The target is the PARCEL domain protein from Mycoplasma leachii.

Target sequence: MFYSAKSFNQNISSWNISNVVNMSAMFFEAEKFNQPIDNWNVSKVTDMDFLFDGAITFNQNINDWKTDSLTDLTYTFRSAISFNQPLNKWDVSKVKSMDGMFTEATSFNQDISSWNTSNV

Starting minibinder: EEEAEDGAIFSPSGTSAVVYRDAEGRYVFELEDGKIAIITKNEDGSYTLDLDGEEFDVEVTSDRFIVVYVEYKNDLYAFIVRR

Backbone model:
């Protein structure tokens, strides 16, 4: 069975992400994807660039993700037009790029003033 | 132990793969369980994914990434290729 990015919406909450370092583009233009992934252990992930770029229906609460290793947030929510969940708990202190992170994320309206962006 | 920058794989076990481009320019994924996946751009511009000998005709809608999901023997795999 094949799913294109445009059609993919399978429940993957049971996936073991605990050893993943690079999540780049995992849901790039996944226009239908909106399944719970809040329980994923992303603590080793360094790269989330393009992760939800063009994921136009995604709106799951991922505030509890432990982002201790995160360094790259380039375009992570670009054109994620439905996304509007808190992200204030994310540790972004090691992040080097947030270029275009919320470009055209037209629903996003959350308080991220607590973020330490000193390495951006 | 290093992944190639051109692609990645995701699976239920969090399995990574060794990813590289071969001499023909195909994206090769060597999974840790010994399976081989190959993404080939055909001469007509279409793409096929061969996962452990099973072929899938894949649809590509972006000039930036190939993002495909396949179910093979009850396991779901996500293949990402940077173009």
């Amino acid at each position: 069975m094949f799913y294109s990015a445009k059609s993919f919406n399978q429940n993957i909450s049971s996936w073991n992400i605990s050893n993943v370092v690079n999540m780049s583009a995992m849901f790039f233009e996944a226009e239908k994807f909106n399944q719970p992934i809040d329980n994923w252990n992303v603590s080793k992930v360094t790269d989330m660039d393009f992760l939800f770029d063009g994921a136009i229906t995604f709106n799951q609460n991922i505030n509890d993700w432990k982002t201790d290793s995160l360094t790259d947030l380039t375009y992570t929510f670009r054109s994620a037009i439905s996304f509007n969940q808190p992200l204030n708990k994310w540790d972004v202190s090691k992040v080097k790029s947030m270029d275009g992170m919320f470009t055209e994320a037209t629903s996003f309206n959350q308080d991220i003033s607590s973020w330490n962006t000193s390495n951006v | 132990e290093e992944e190639a920058e051109d692609g990645a794989i995701f699976s239920p076990s969090g399995t990574s793969a060794v990813v590289y481009r071969d001499a023909e320019g195909r994206y090769v994924f060597e999974l840790e369980d010994g399976k081989i996946a190959i993404i080939t751009k055909n001469e007509d511009g279409s793409y096929t994914l061969d996962l452990d000998g099973e072929e899938f005709d894949v649809e590509v809608t972006s000039d930036r990434f190939i993002v495909v999901y396949v179910e093979y023997k009850n396991d779901l795999y996500a293949f990402i290729v940077r173009r």

All structures and effects on binding here are computed, not measured.

How is binding affected by G14A/F65Y/V68P/R82S? In the starting binder, our first working design, G14 hydrogen-bonds to the target's N16 backbone, F65 meets its A25, F28 and F50, V68 its F2, and R82 salt-bridges its D49.

Result: Very negatively, by prediction, and no reliable complex emerges. Proline may disrupt the binder's strand, but no substitution is isolated. Only improvements are carried forward.

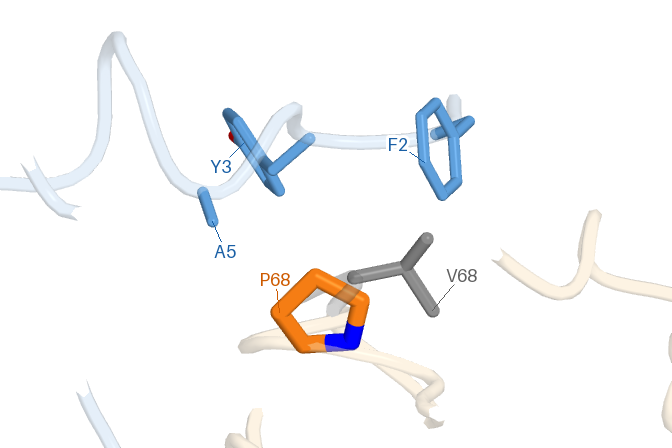
V68P near target F2, Y3 and A5, with old side chains gray, new ones orange and target residues blue. In every panel, a dashed line is a polar contact in that particular model; the text counts only contacts that most of the models share.

Does G7V tend to improve or spoil binding? Strand residue G7 has no consistent target contact.

Result: Neither, in the model. Valine merely grazes target N22, and binder P12 loses its backbone hydrogen bond to target N16.

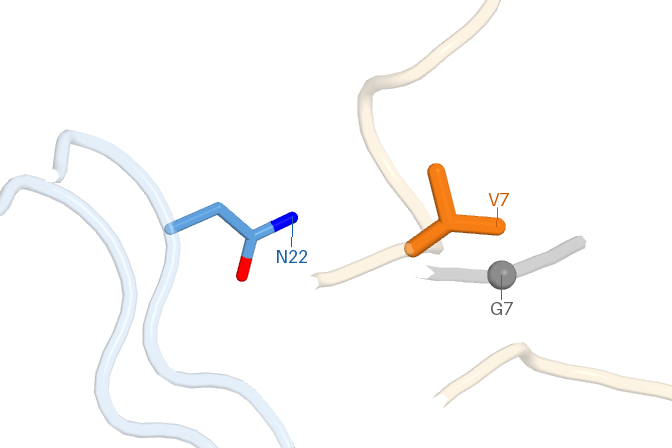
G7V near target N22.

Can you tell me whether E71M improves or worsens binding? E71 lies against target M1, their backbones hydrogen-bonded.

Result: It worsens predicted binding. Methionine keeps those contacts, but binder V58, E59 and V70 leave target F2, which F56 picks up. Losing glutamate may unsettle this edge of the interface.

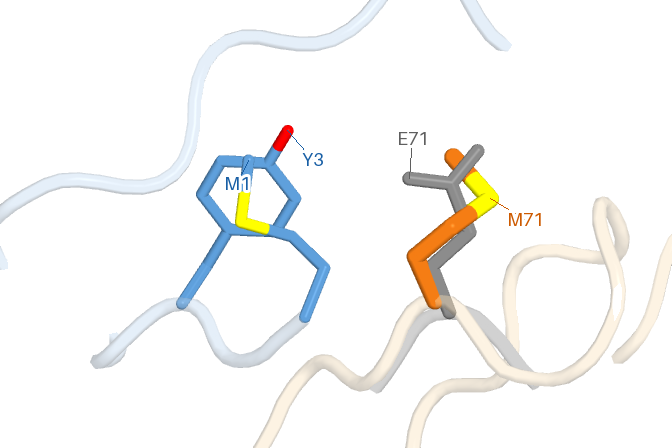
E71M near target M1 and Y3.

With S11G, does the binder hold on any differently? Loop residue S11 brushes target W15.

Result: Not really, by prediction. Glycine brushes W15 too, suggesting the serine side chain adds little.

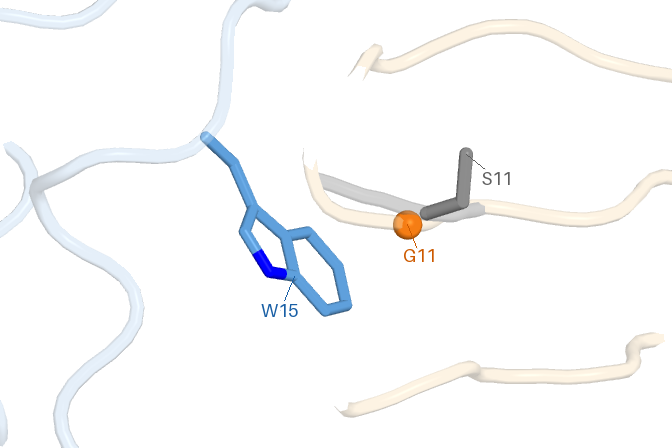
S11G near target W15.

Can I order L76I without losing binding? Strand residue L76 nestles among target Y3, F8, Q10 and W15.

Result: Yes, binding is expected to hold steady. Isoleucine gives up Y3 but keeps the rest, probably because it is similarly sized and hydrophobic.

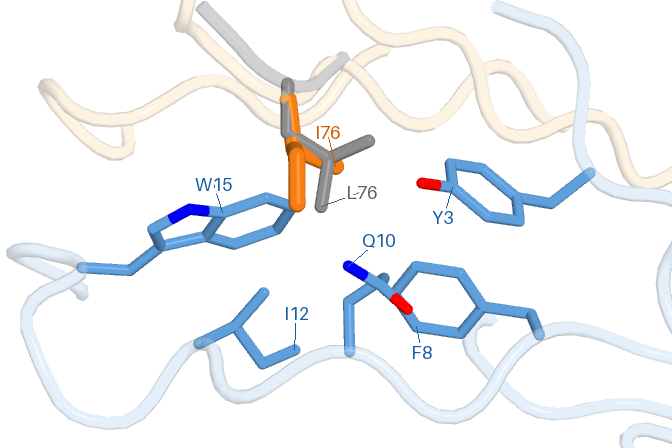
L76I among target Y3, F8, Q10, I12 and W15.

Is E3Y/P12S/F56Q/R82L beneficial, detrimental or neutral? E3 has no regular contact, P12 touches the target's W15 and bonds to its N16 backbone, F56 meets its M1, and R82 pairs with its D49.

Result: Detrimental, as modelled. The N16 bond and salt bridge vanish, and Q56 moves to target F2 as binder V58 and E59 leave it. Any of these could contribute.

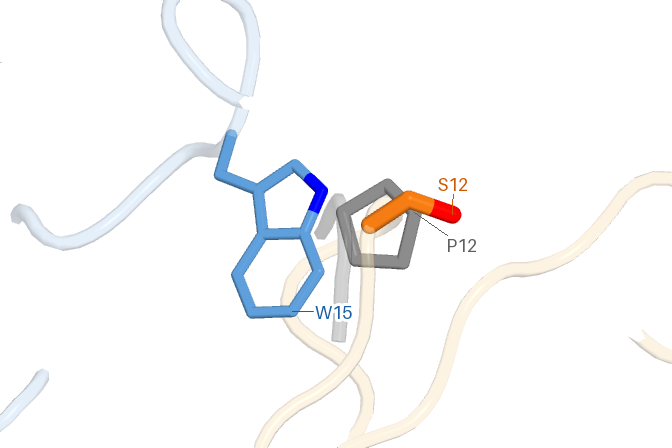
P12S near target W15.

How is binding affected by S13D? Loop residue S13 lightly touches target N16.

Result: Positively, by prediction, so S13D joins the working design. Aspartate touches N16 just as lightly, and the contacts do not explain the gain.

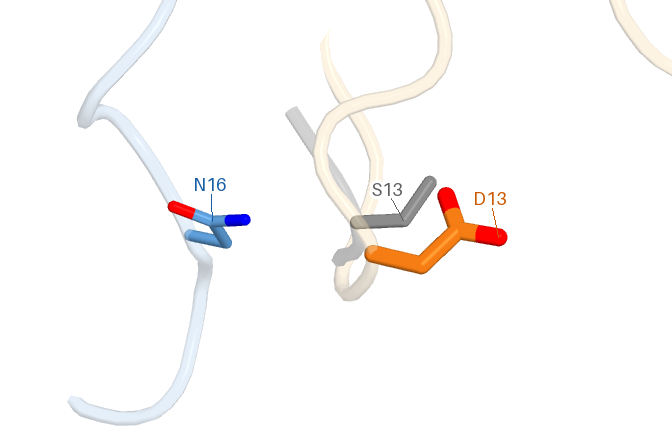
S13D near target N16.

Does F10Y/V58Q/E59D/E71V tend to improve or spoil binding? F10 rests on the target's W15, V20, M23 and M26, and V58 and E59 on its F2. E71 meets its M1 and now hydrogen-bonds to its Y3.

Result: It badly spoils predicted binding, leaving no dependable complex. A hydroxyl in F10's hydrophobic patch could be costly, though the cause is unresolved.

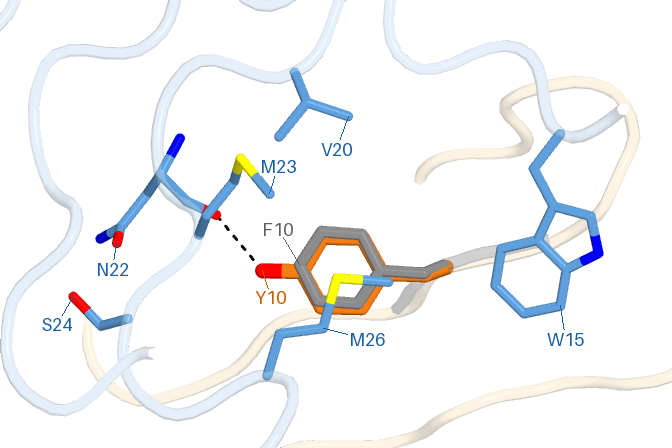
F10Y among target W15, V20, N22, M23, S24 and M26.

Does F56Y/V67I/E71K/L76E improve or worsen binding? F56 touches the target's M1, V67 skims its A25, M26 and F28, E71 engages its M1 and Y3, and L76 meets its Y3, F8, Q10 and W15.

Result: It worsens modelled binding. I67 settles against target F28, but Y56 disengages, K71 keeps only its backbone bond, and E76 hardly reaches target W15. A charge probably suits that aromatic patch poorly.

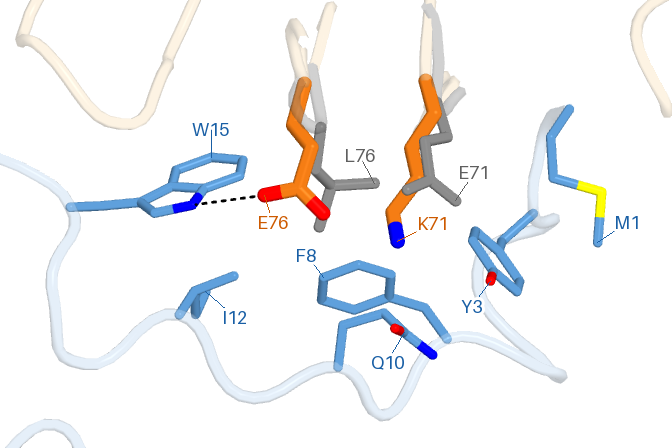
L76E and E71K near target M1, Y3, F8, Q10, I12 and W15.

With V58I, does the binder's grip change? Loop residue V58 leans on target F2.

Result: Not really, by prediction. Isoleucine keeps F2, apparently doing the same hydrophobic job, and added contacts elsewhere with target Y3, S4 and A5 bring no clear benefit.

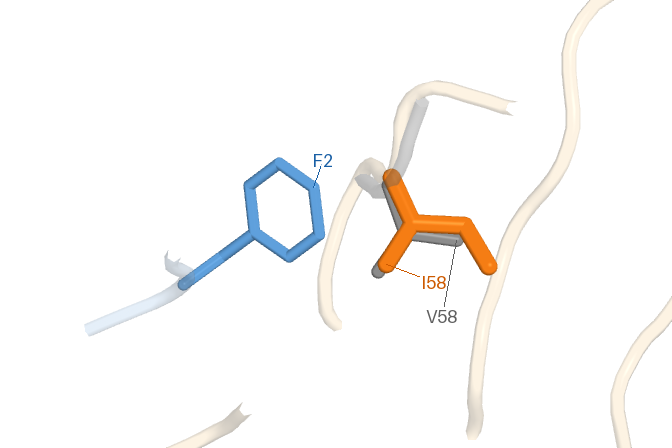
V58I near target F2.

Can I order S16Q without losing binding? Loop residue S16 makes no lasting target contact.

Result: Yes, binding is predicted to improve, and the working design gains S16Q. The longer glutamine grazes target N19 and V20, binder D13 gains a backbone hydrogen bond to target N16, and binder R64 leaves the like-charged target R78. A better-seated loop may be responsible.

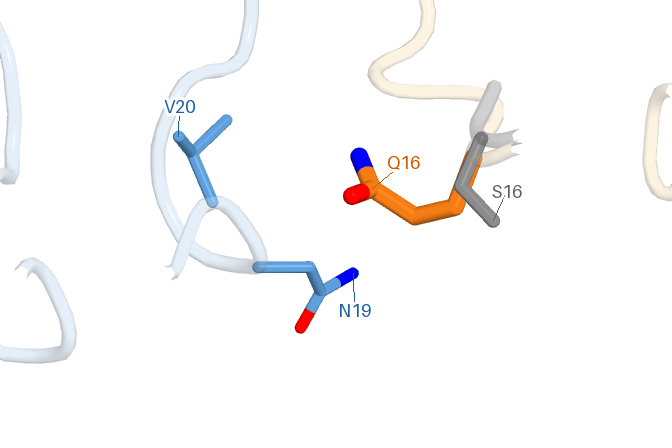
S16Q near target N19 and V20.

Which label fits I9F/Y47W/D75E/I80V: beneficial, detrimental or neutral? Of these strand residues, only I80 steadily touches the target, at A25 and M26.

Result: Beneficial, as computed, and all are kept. V80 retains only A25 and the others still lack steady contact, while binder Q16 settles against target N19 and binder R64 returns near target R78. The gain may be indirect, and no substitution can be singled out.

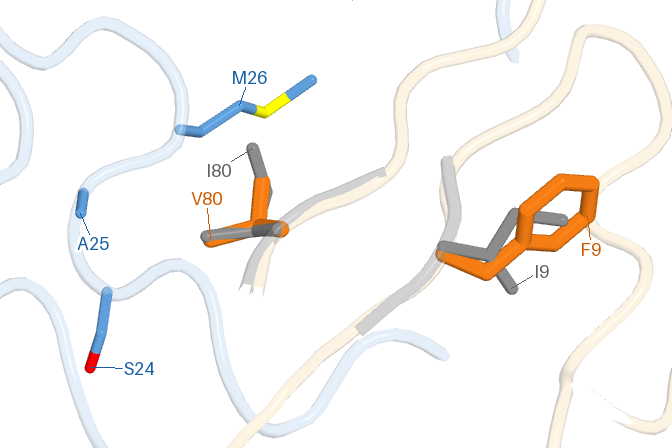
I80V and I9F, with target S24, A25 and M26.

How is binding affected by G14S? Loop residue G14 now only skims target N16.

Result: Negatively, by prediction. Serine brushes target N16, I17 and V20, but binder D13, Q16 and A78 lose their contacts with target N16, N19 and W15, respectively. The loop may need glycine's flexibility or small size.

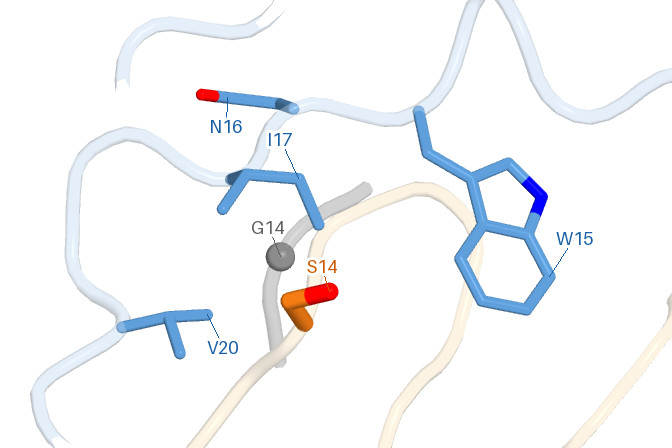
G14S near target W15, N16, I17 and V20.

Does F10H/S11V/T61S/V68I tend to improve or spoil binding? F10 covers the target's W15, V20, M23 and M26, S11 grazes its W15 and N16, T61 grazes its E29, and V68 meets its F2.

Result: It tends to spoil modelled binding. I68 keeps F2, but H10 loses M23, and binder D13 and Q16 lose their contacts. The more polar ring is a plausible but unproven cause.

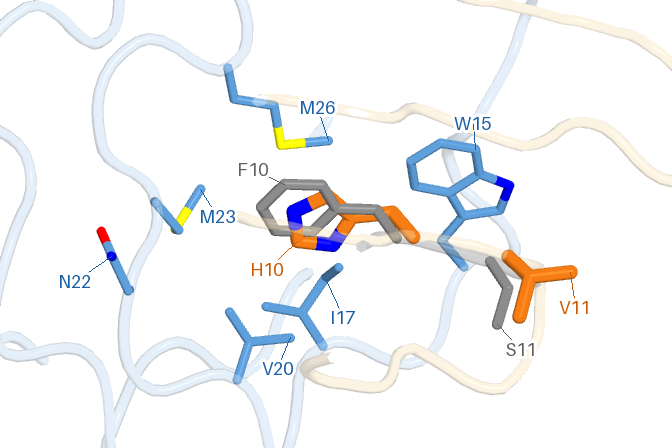
F10H and S11V near target W15, I17, V20, N22, M23 and M26.

Does F10Q improve or worsen binding? F10 projects from the binder's first strand onto target W15, V20, M23 and M26.

Result: It greatly worsens predicted binding. Glutamine hydrogen-bonds to the target's N22 backbone but loses M23, and binder D13 loses its bond to target N16. An amide apparently cannot replace a nonpolar ring here.

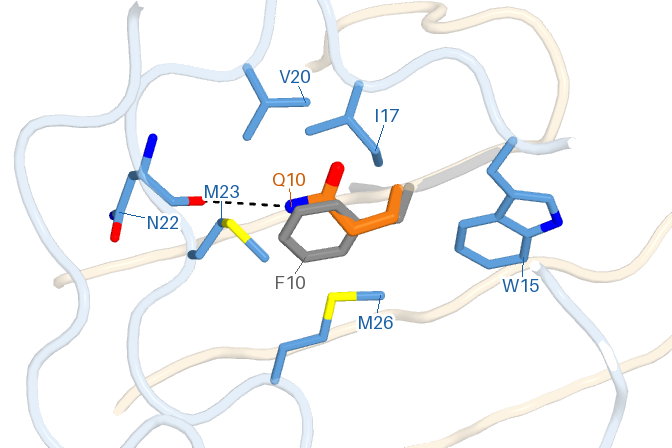
F10Q among target W15, I17, V20, N22, M23 and M26.

With D6N/F10N/Q16M/Y69F, does the binder hold on differently? D6 hydrogen-bonds to target N22, F10 fills its hydrophobic patch, and Q16 meets target N19. Y69 contacts the target's Y3, A5 and F8 and bonds to its Y3 and M26 backbones.

Result: Yes, its predicted hold is far weaker. N10 only brushes target W15, N6 loses its hydrogen bond, M16 shifts to target V20, and F69, lacking a hydroxyl, loses the M26 bond. Given F10Q, position 10 is a likely contributor.

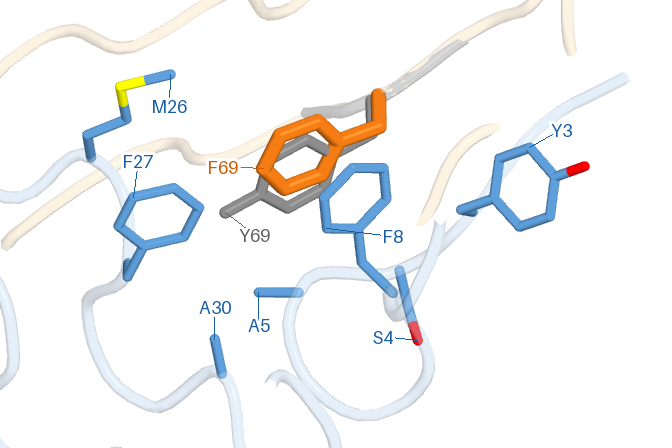
Y69F among target Y3, S4, A5, F8, M26, F27 and A30.

Can I order E59N without losing binding? Loop residue E59 lies against target F2.

Result: Yes, modelled binding holds steady. Asparagine keeps that contact, so the charge seems dispensable.

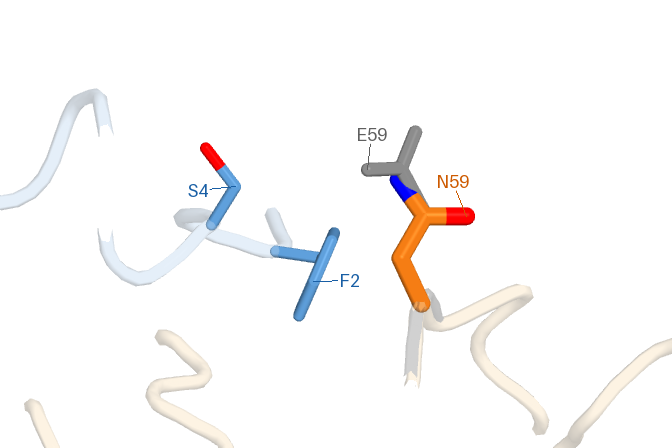
E59N near target F2 and S4.

Is F10M/F56L/E59D/Y69N beneficial, detrimental or neutral? F10 occupies the patch around target W15, F56 and E59 touch target M1 and F2, respectively, and Y69 spans target Y3, A5, F8 and M26.

Result: Strongly detrimental, by prediction. M10 trades target V20 and M23 for I17 and W40, and L56 hardly reaches M1. N69 keeps only F8 and the Y3 backbone bond. Losing aromatic rings probably hurts, though their shares cannot be separated.

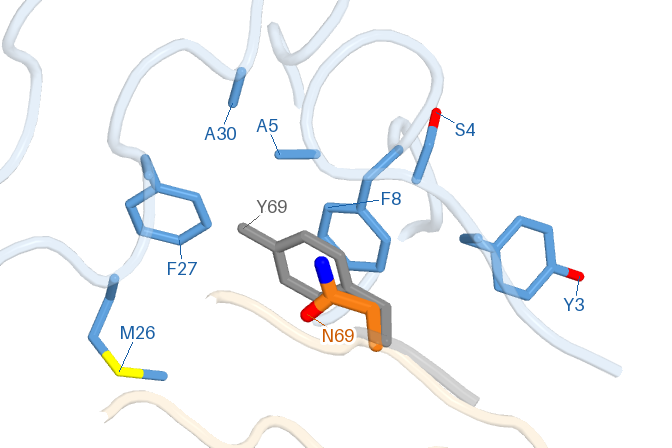
Y69N among target Y3, S4, A5, F8, M26, F27 and A30.

The best design carries I9F/S13D/S16Q/Y47W/D75E/I80V. It has a confidently modelled interface and is predicted to bind far better than the start.

Final sequence: EEEAEDGAFFSPDGTQAVVYRDAEGRYVFELEDGKIAIITKNEDGSWTLDLDGEEFDVEVTSDRFIVVYVEYKNELYAFVVRR

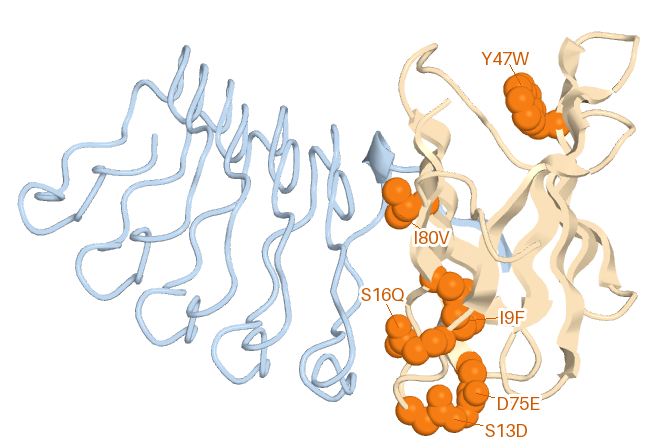
The final complex, with the target pale blue, the binder pale orange and changed side chains as orange spheres.

The predictions favor a binder that covers the target's hydrophobic patches and pairs with its first strand. Keep phenylalanine at binder position 10, against target W15, V20, M23 and M26, and leucine or isoleucine at 76, against target F8 and W15. Keep Y69 and E71, which bond to the target's Y3 and M1 backbones and add polar side-chain contacts. In the loop facing target N16 and N19, the predictions favor D13, G14 and Q16.

Binder F56 against target M1, F65 against target F28 and F50, and R82's salt bridge to target D49 also persist, though none was tested alone. Positions 7, 11, 58 and 59 tolerate the single substitutions tried. Avoid glutamine at 10, serine at 14 and methionine at 71. On weaker evidence from combined substitutions, also avoid other replacements at 10, proline at 68, losing tyrosine at 69 and a charge at 76.